The target was phosphoribosylpyrophosphate synthetase from Bacteroidota, possibly a single domain of it. The site spanned several strands, a helix and the neighbouring loops, and the binder was a nanobody. All structures and binding effects here were computed, with no experimental measurements behind them.

Target sequence: MEKTNMDSLVTVLAAVEKLGFQSQFEVNGKNLVSLKTDQHFLSTEVKIAHYYRFEGESSPDDSSIMYAIECNTGEKGTLIDGYGPSANLETANFITTVNSIKK

Starting nanobody: EVQLVESGGGVVQPGGSLRLSCAASGSISSFLWMYWYRQAAGIERELIATINDDGGAQYVDSVKGRFTISRDNSENTMYLQMNSLRAEDTGLYYCAANRFLEGDFDTYWGQGTLVTVSS

The predicted pose of the binder on its target:
């Protein structure tokens, strides 16, 4: 069970940026979109290298998650979302399709 | 490896209820998100509900107020309680879940359970 203990989002972001995860991504429909390069990626074109969870300051409902993502072009970056009631459903749908395994 | 198996589908009349189960072959406490999708014939699979490991749940508007997602870590099972069913809820219902294990972030899918709502 991989879970980041109580580090702030800012601290973790700085750490992953030093590892080369410098792009910022967002999900638009079925695509991951780089805000740095304007490149669009299907979920089959990326992998999630790490994830980190952060508890909300005032409430568990303010929790967030950061995904460190590597694209098939070599571009690396982060995708940040709410975790729980604040989560974005388009992002959730994208994440379910990354590296899908049917056993 | 984890396998997910859906059950509880069947034929019901409009306005009826069904409870779907998604049983995992291993502990579900390691899953970040679990999901229910549905697929009507000839249409792309659509996400309808999600639940995180803390029990936080979200729903698409078309099922909000009628469907309830839940998970029971002691039974390694996720559920979807479907009330006030409509003909447009007919379809194949899939569960999915993701986790991070040994440096790999993987998403697992079940094979689906059929729900038919017919008048």
């Amino acid at each position: 069970m991989e879970k980041t203990n109580m580090d702030s989002l800012v601290t973790v972001l700085a750490a992953v940026e030093k590892l080369g995860f410098q792009s910022q991504f967002e999900v638009n429909g079925k695509n991951l979109v780089s805000l740095k390069t304007d490149q669009h990626f299907l979920s089959t074109e990326v992998k999630i290298a790490h994830y980190y969870r952060f508890e909300g300051e005032s409430s568990p409902d303010d929790s967030s998650i950061m995904y460190a993502i590597e694209c098939n072009t070599g571009e690396k970056g982060t995708l940040i979302d709410g975790y729980g009631p604040s989560a974005n459903l388009e992002t959730a749908n994208f994440i379910t399709t990354v590296n899908s395994i049917k056993k | 490896e984890v396998q997910l198996v859906e059950s509880g589908g069947g034929v019901v009349q409009p306005g009826g209820s069904l409870r779907l189960s998604c049983a995992a072959s291993g502990s579900i406490s390691s899953f970040l998100w679990m999901y229910w999708y549905r697929q009507a014939a000839g249409i792309e699979r659509e996400l309808i509900a999600t639940i995180n490991d803390d029990g936080g749940a979200q729903y698409v508007d078309s099922v909000k107020g009628r469907f309830t997602i839940s998970r029971d870590n002691s039974e390694n099972t996720m559920y979807l309680q479907m009330n006030s069913l409509r003909a447009e809820d007919t379809g194949l219902y899939y569960c999915a879940a993701n986790r991070f294990l040994e440096g790999d972030f993987d998403t697992y899918w079940g094979q689906g359970t059929l729900v038919t709502v017919s008048s």

Numbering runs sequentially along each chain and follows no antibody scheme. Each round modified the parent, meaning the best design up to that point.

## Round 1: Q58S+D106K+T107W

In CDR2, Gln58 hydrogen-bonded to the backbone of target Gly84, Pro85 and Ala87. In CDR3, Asp106 bonded to target Asn99, and Thr107 to the target backbone between Thr96 and Ile101. Replacing all three ranked far worse. No reliable pose emerged, so the contacts could not explain the loss.

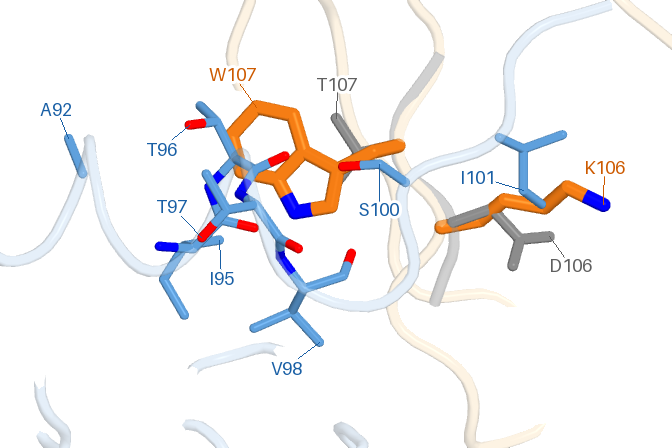
T107W and D106K laid onto the parent's pose near target Thr96, Val98 and Ile101, with old side chains gray, new ones orange and target residues blue. Each close-up shows one of several predicted models, with close polar atoms joined by dashes; some don't hold up in repeat predictions, and the text doesn't count them.

## Round 2: Q58K

Besides its backbone bonds, Gln58 rested against target Pro85 and Leu89. Predicted affinity increased with lysine, and this variant became the parent. Lys58 kept the packing but only the bond to Pro85, so extra hydrogen bonding did not explain the gain.

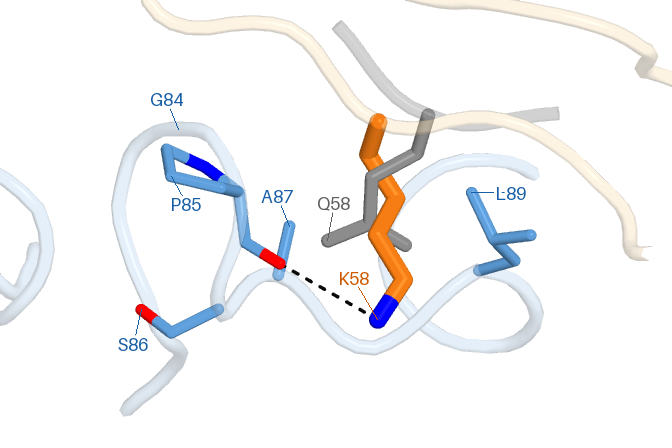
Q58K beside target Pro85, Ala87 and Leu89.

## Round 3: L32Y+N52I+F105V

Leu32 in CDR1 touched target Tyr51, Ile65 and Tyr83, Asn52 in CDR2 bonded to the Tyr83 backbone, and Phe105 in CDR3 lay against target Ile48 and Ile95. The variant ranked far worse and could not be placed confidently. Isoleucine cannot make asparagine's side-chain hydrogen bond, which may have contributed.

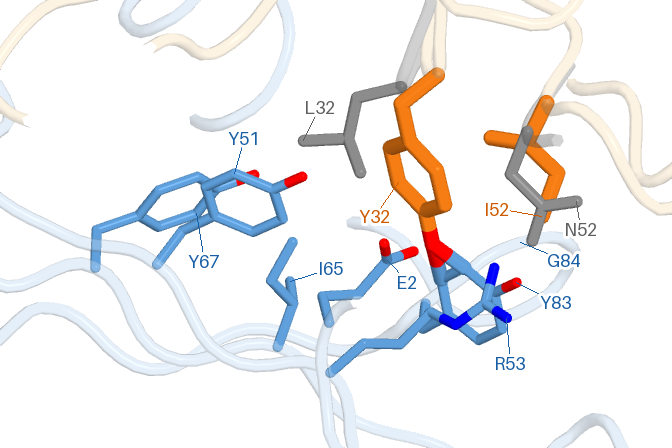
L32Y and N52I near target Tyr51, Ile65 and Tyr83.

## Round 4: Y35M+D54Y+D106E

Tyr35 in CDR1 contacted target Thr96, Asp54 in CDR2 formed a salt bridge with target Arg53, and Asp106 met target Asn99 and Ile101. The combination ranked better and was carried forward. Met35 and Glu106 retained the packing, though the Asn99 bond disappeared. Tyr54 traded the salt bridge for packing and backbone bonds at target Pro60 and Tyr83. None of the three could be credited separately.

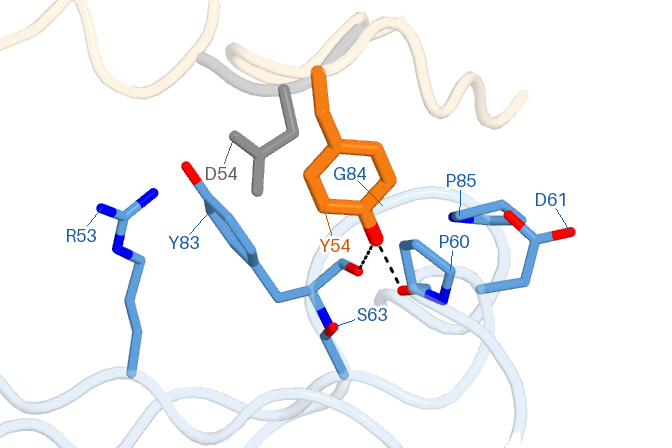
D54Y among target Arg53, Pro60 and Tyr83.

## Round 5: N52L

Asn52 now sat against target Tyr83 and Gly84. With leucine, predicted affinity decreased sharply. Leu52 touched target Ile65 and Tyr83, but binder Leu32 lost its backbone bond to Tyr83. A small polar residue probably let the two binder loops settle around that tyrosine.

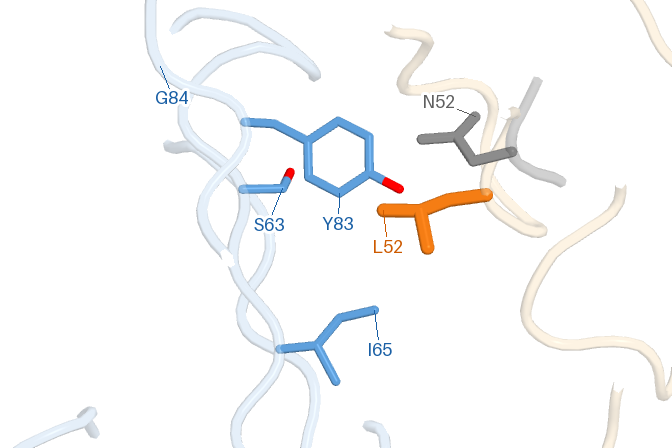
N52L near target Ile65, Tyr83 and Gly84.

## Round 6: Y59M

Tyr59 in CDR2 only grazed target Leu89. Methionine ranked better and joined the parent, although it made equally little contact. Binder Trp33 shifted, exchanging packing on target Tyr67 and Ile95 for a hydrogen bond to Tyr67 and contact with Gly84 and Ala87. The benefit may therefore have been indirect.

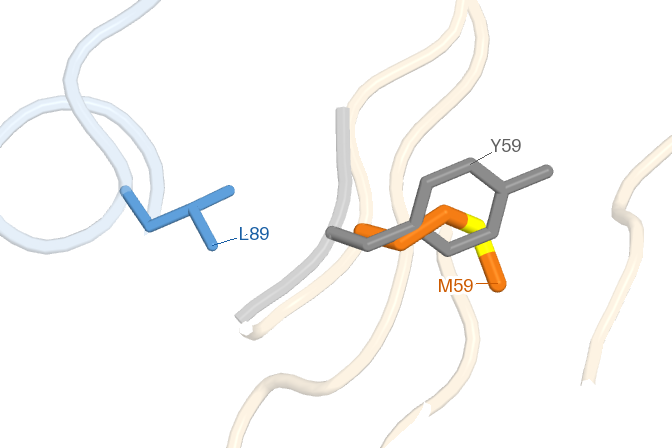
Y59M beside target Leu89.

## Round 7: T107I

Thr107 leaned on target Thr96 and hydrogen-bonded to its backbone. Isoleucine decreased predicted affinity. It preserved the packing without the bond, suggesting that the threonine hydroxyl mattered at this end of the helix, where backbone carbonyls often lack partners.

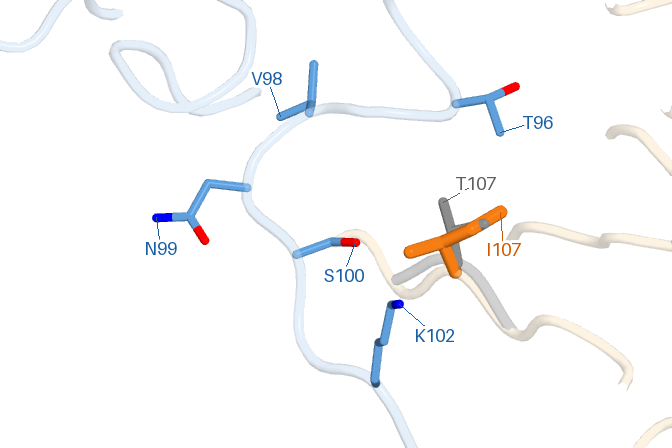
T107I near target Thr96, Val98 and Asn99.

## Round 8: D53S+G56E+F105S

Binder Asp53 paired with target Arg53 and bonded to Tyr83, Gly56 skirted target Gly84 and Pro85, and Phe105 covered target Ile48 and Ile95. This set ranked far worse. Ser53 hydrogen-bonded to both partners but lacked the charge, Glu56 packed against the target loops, and Ser105 left the isoleucines for target Val98. Losing the salt bridge, the hydrophobic cover or both could have been responsible.

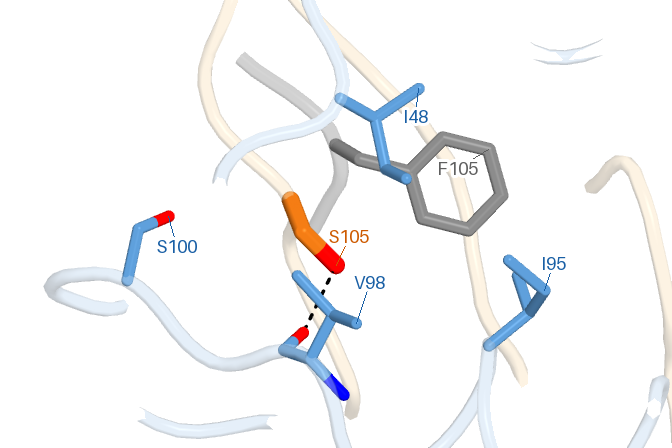
F105S with target Ile48, Ile95 and Val98.

## Round 9: K58L

In this parent, Lys58 lay along target Pro85 and Leu89 and bonded to the Ala87 backbone. The leucine variant ranked worse. It touched all three residues but made no hydrogen bond, so this loop seemed to prefer a long side chain with a polar tip.

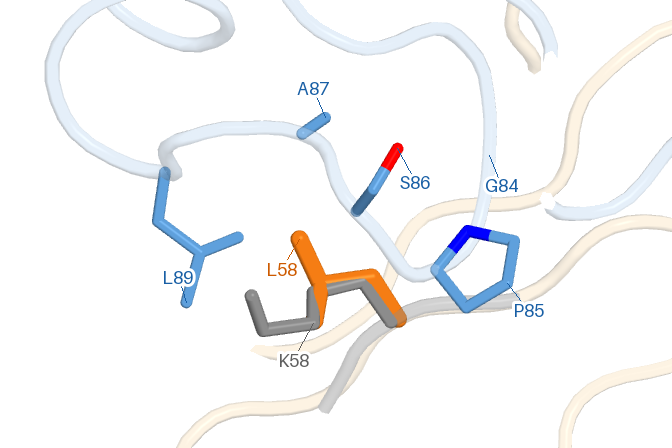
K58L beside target Pro85, Ala87 and Leu89.

## Round 10: L32Y+N52W+Y54R

Leu32 touched target Tyr51, and all three outgoing residues engaged target Tyr83. Predicted affinity decreased. Tyr32 added hydrogen bonds to target Glu2 and Tyr51, and Arg54 added salt bridges to target Glu2 and Glu55, but Trp52 lacked the bond to the Tyr83 backbone. Given N52L, position 52 was a plausible but unproven cause.

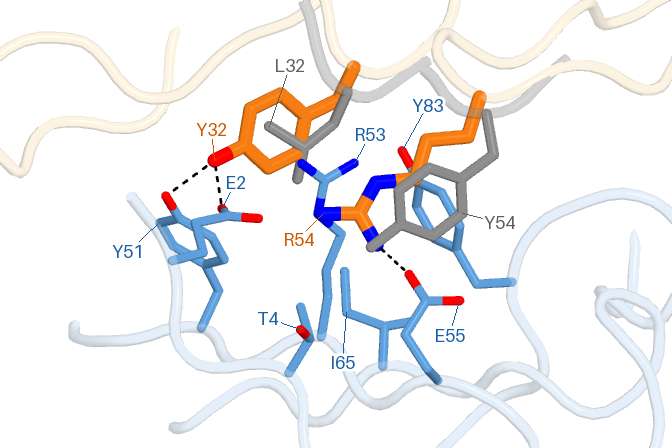
Y54R and L32Y near target Glu2, Tyr51, Arg53 and Glu55.

## Round 11: W33F

Trp33 in CDR1 bonded to target Tyr67 and contacted Tyr83, Gly84 and Ala87. Phenylalanine left the ranking essentially unchanged, and the parent stayed. Only the Tyr83 contact survived, suggesting that an aromatic ring there was enough.

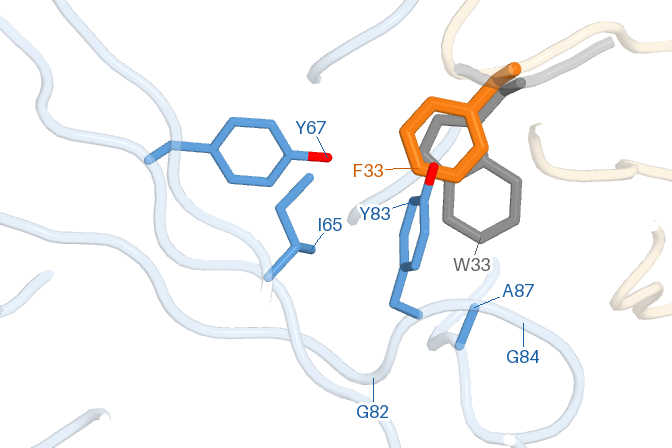
W33F among target Tyr67, Tyr83, Gly84 and Ala87.

## Round 12: A57L+N98I+F105M

Ala57 brushed target Gly84 and Pro85, Asn98 scarcely reached target Thr96, and Phe105 sat on target Ile48 and Ile95. Predicted affinity held about level, so the set was not kept. Leu57 remained peripheral, Ile98 picked up target Ile95, and Met105 touched target Ile48, Tyr51 and Tyr67. The latter two substitutions may have shared the phenylalanine's job.

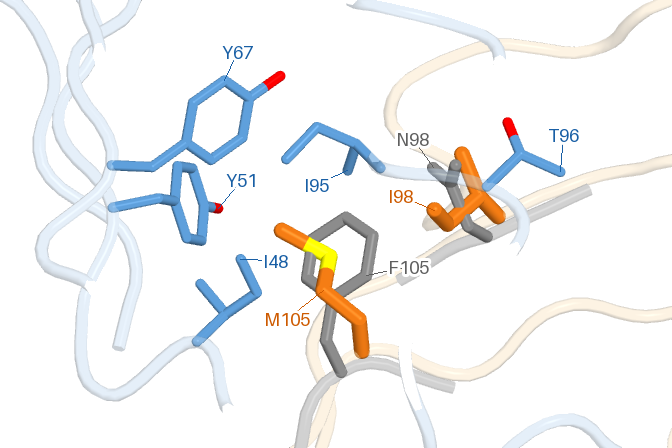
F105M and N98I near target Ile48, Tyr51, Tyr67 and Ile95.

## Round 13: D53F+G56N+T107L

Binder Asp53 engaged target Arg53 and Tyr83, Gly56 lay at the rim near target Pro85, and Thr107 bonded to target Thr96. The result ranked far worse, with no dependable pose. Two polar contact residues had become hydrophobic, a likely cost that agreed with T107I.

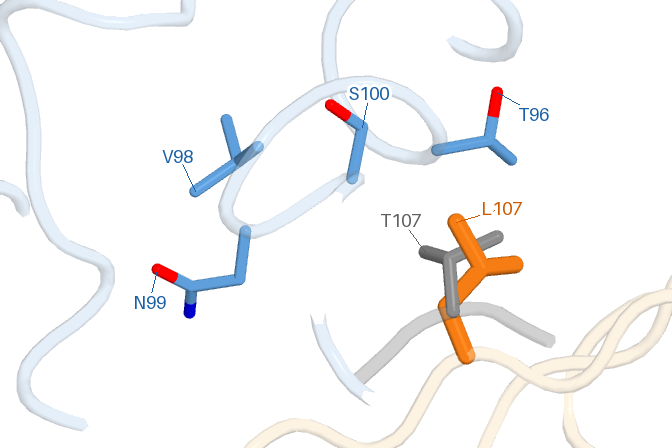
T107L beside target Thr96, Val98 and Asn99.

## Round 14: Y54F+M59G+F100Y

Tyr54 rested on target Tyr83, Met59 hardly met target Leu89, and Phe100 in CDR3 spanned the target strand from Ile48 to Tyr51. Together the substitutions decreased predicted affinity. Phe54 kept its Tyr83 contact, while Tyr100 bonded to the target Ala49 backbone but lost much of the strand packing. That loss or the flexibility of Gly59 may have been to blame.

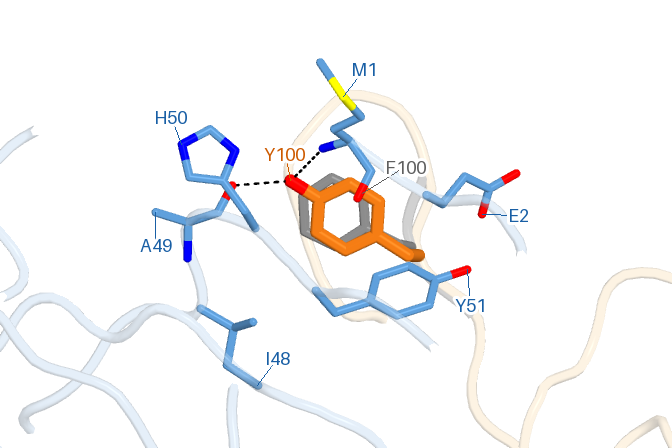
F100Y along target Ile48, Ala49, His50 and Tyr51.

## Round 15: Y54R

Tyr54, whose partner was target Tyr83, was now changed alone. Arginine ranked about the same and was not adopted. It formed a salt bridge with target Glu55 but approached the like-charged target Arg53, and these effects may have cancelled. This pointed toward the other substitutions as the cause of the loss in round 10.

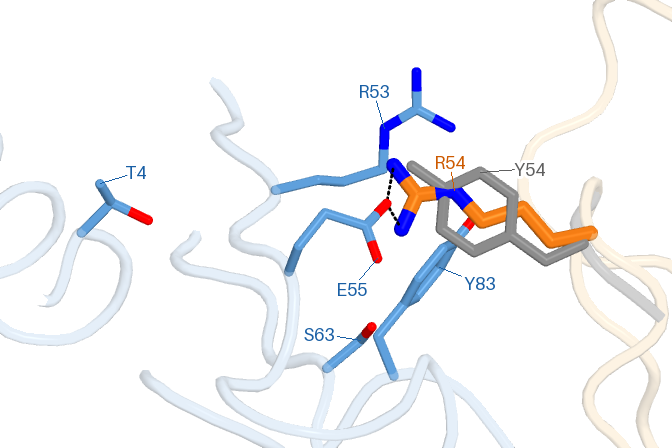
Y54R near target Arg53, Glu55 and Tyr83.

## Round 16: Y54W

The same tyrosine, against target Tyr83, gave way to a larger ring. Predicted affinity hardly moved, and the parent was retained. Trp54 reached target Arg53, Glu55 and Ser63 as well as Tyr83, so the position appeared to tolerate bulk without rewarding it.

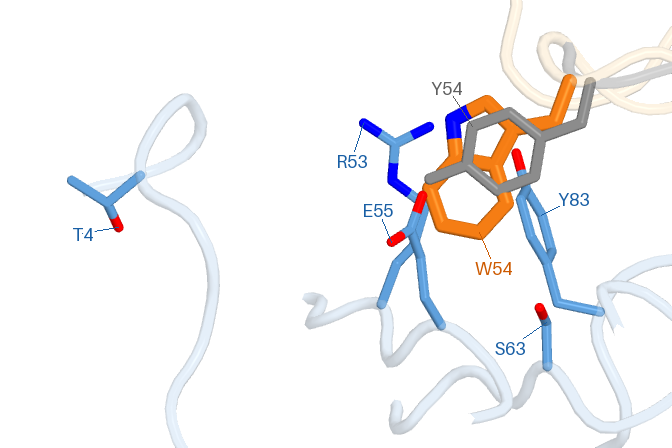
Y54W among target Arg53, Glu55, Ser63 and Tyr83.

## Round 17: F105H

Phe105 bridged target Ile48 and Ile95. Histidine ranked roughly level with the parent and did not replace it. It kept both contacts, added target Thr96 and Val98, and bonded to the Val98 backbone. Covering the isoleucines apparently mattered more than which ring did so.

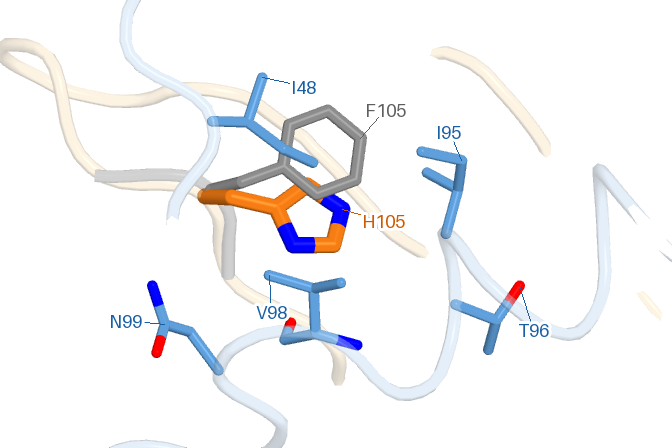
F105H with target Ile48, Ile95, Thr96 and Val98.

## The best design and the target's preferences

The best design came from round 6 and carried Y35M+D54Y+Q58K+Y59M+D106E. It ranked far better than the start, and its interface was predicted with moderate confidence.

Final nanobody: EVQLVESGGGVVQPGGSLRLSCAASGSISSFLWMMWYRQAAGIERELIATINDYGGAKMVDSVKGRFTISRDNSENTMYLQMNSLRAEDTGLYYCAANRFLEGDFETYWGQGTLVTVSS

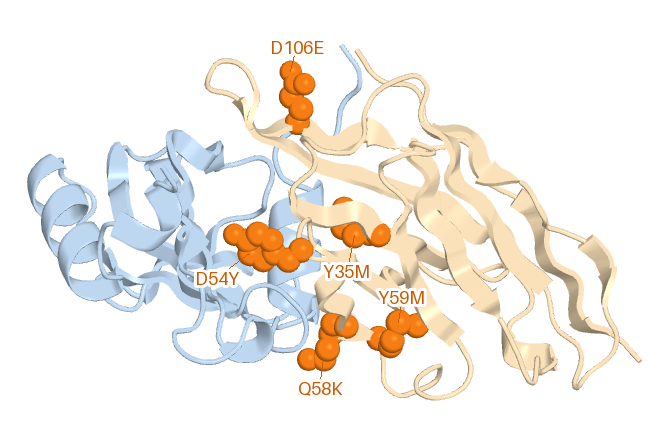
The whole final complex, with the target pale blue, the binder pale orange and side chains that differ from the start as orange spheres.

The predictions favored a binder that surrounded target Tyr83 with both packing and polar contacts: an aromatic ring at position 33, asparagine at 52 and, on less direct evidence, leucine at 32 and aspartate at 53 facing target Arg53. Lysine at 58 suited the target's Pro85 loop, and threonine at 107 suited the backbone of target Thr96. Methionine was preferred to tyrosine at 59 despite minimal contact.

Over the hydrophobic patch around target Ile48 and Ile95, the models appeared to favor Phe100 and a side chain at 105 large enough to reach the isoleucines. Binder position 54 was permissive, accepting tyrosine, arginine or tryptophan. The clearest changes to avoid were hydrophobic replacements at binder positions 52, 58 and 107, each of which lowered predicted affinity alone. Small residues at 105 and removal of the charge at 53 also looked unfavorable, though they were tested only in combinations.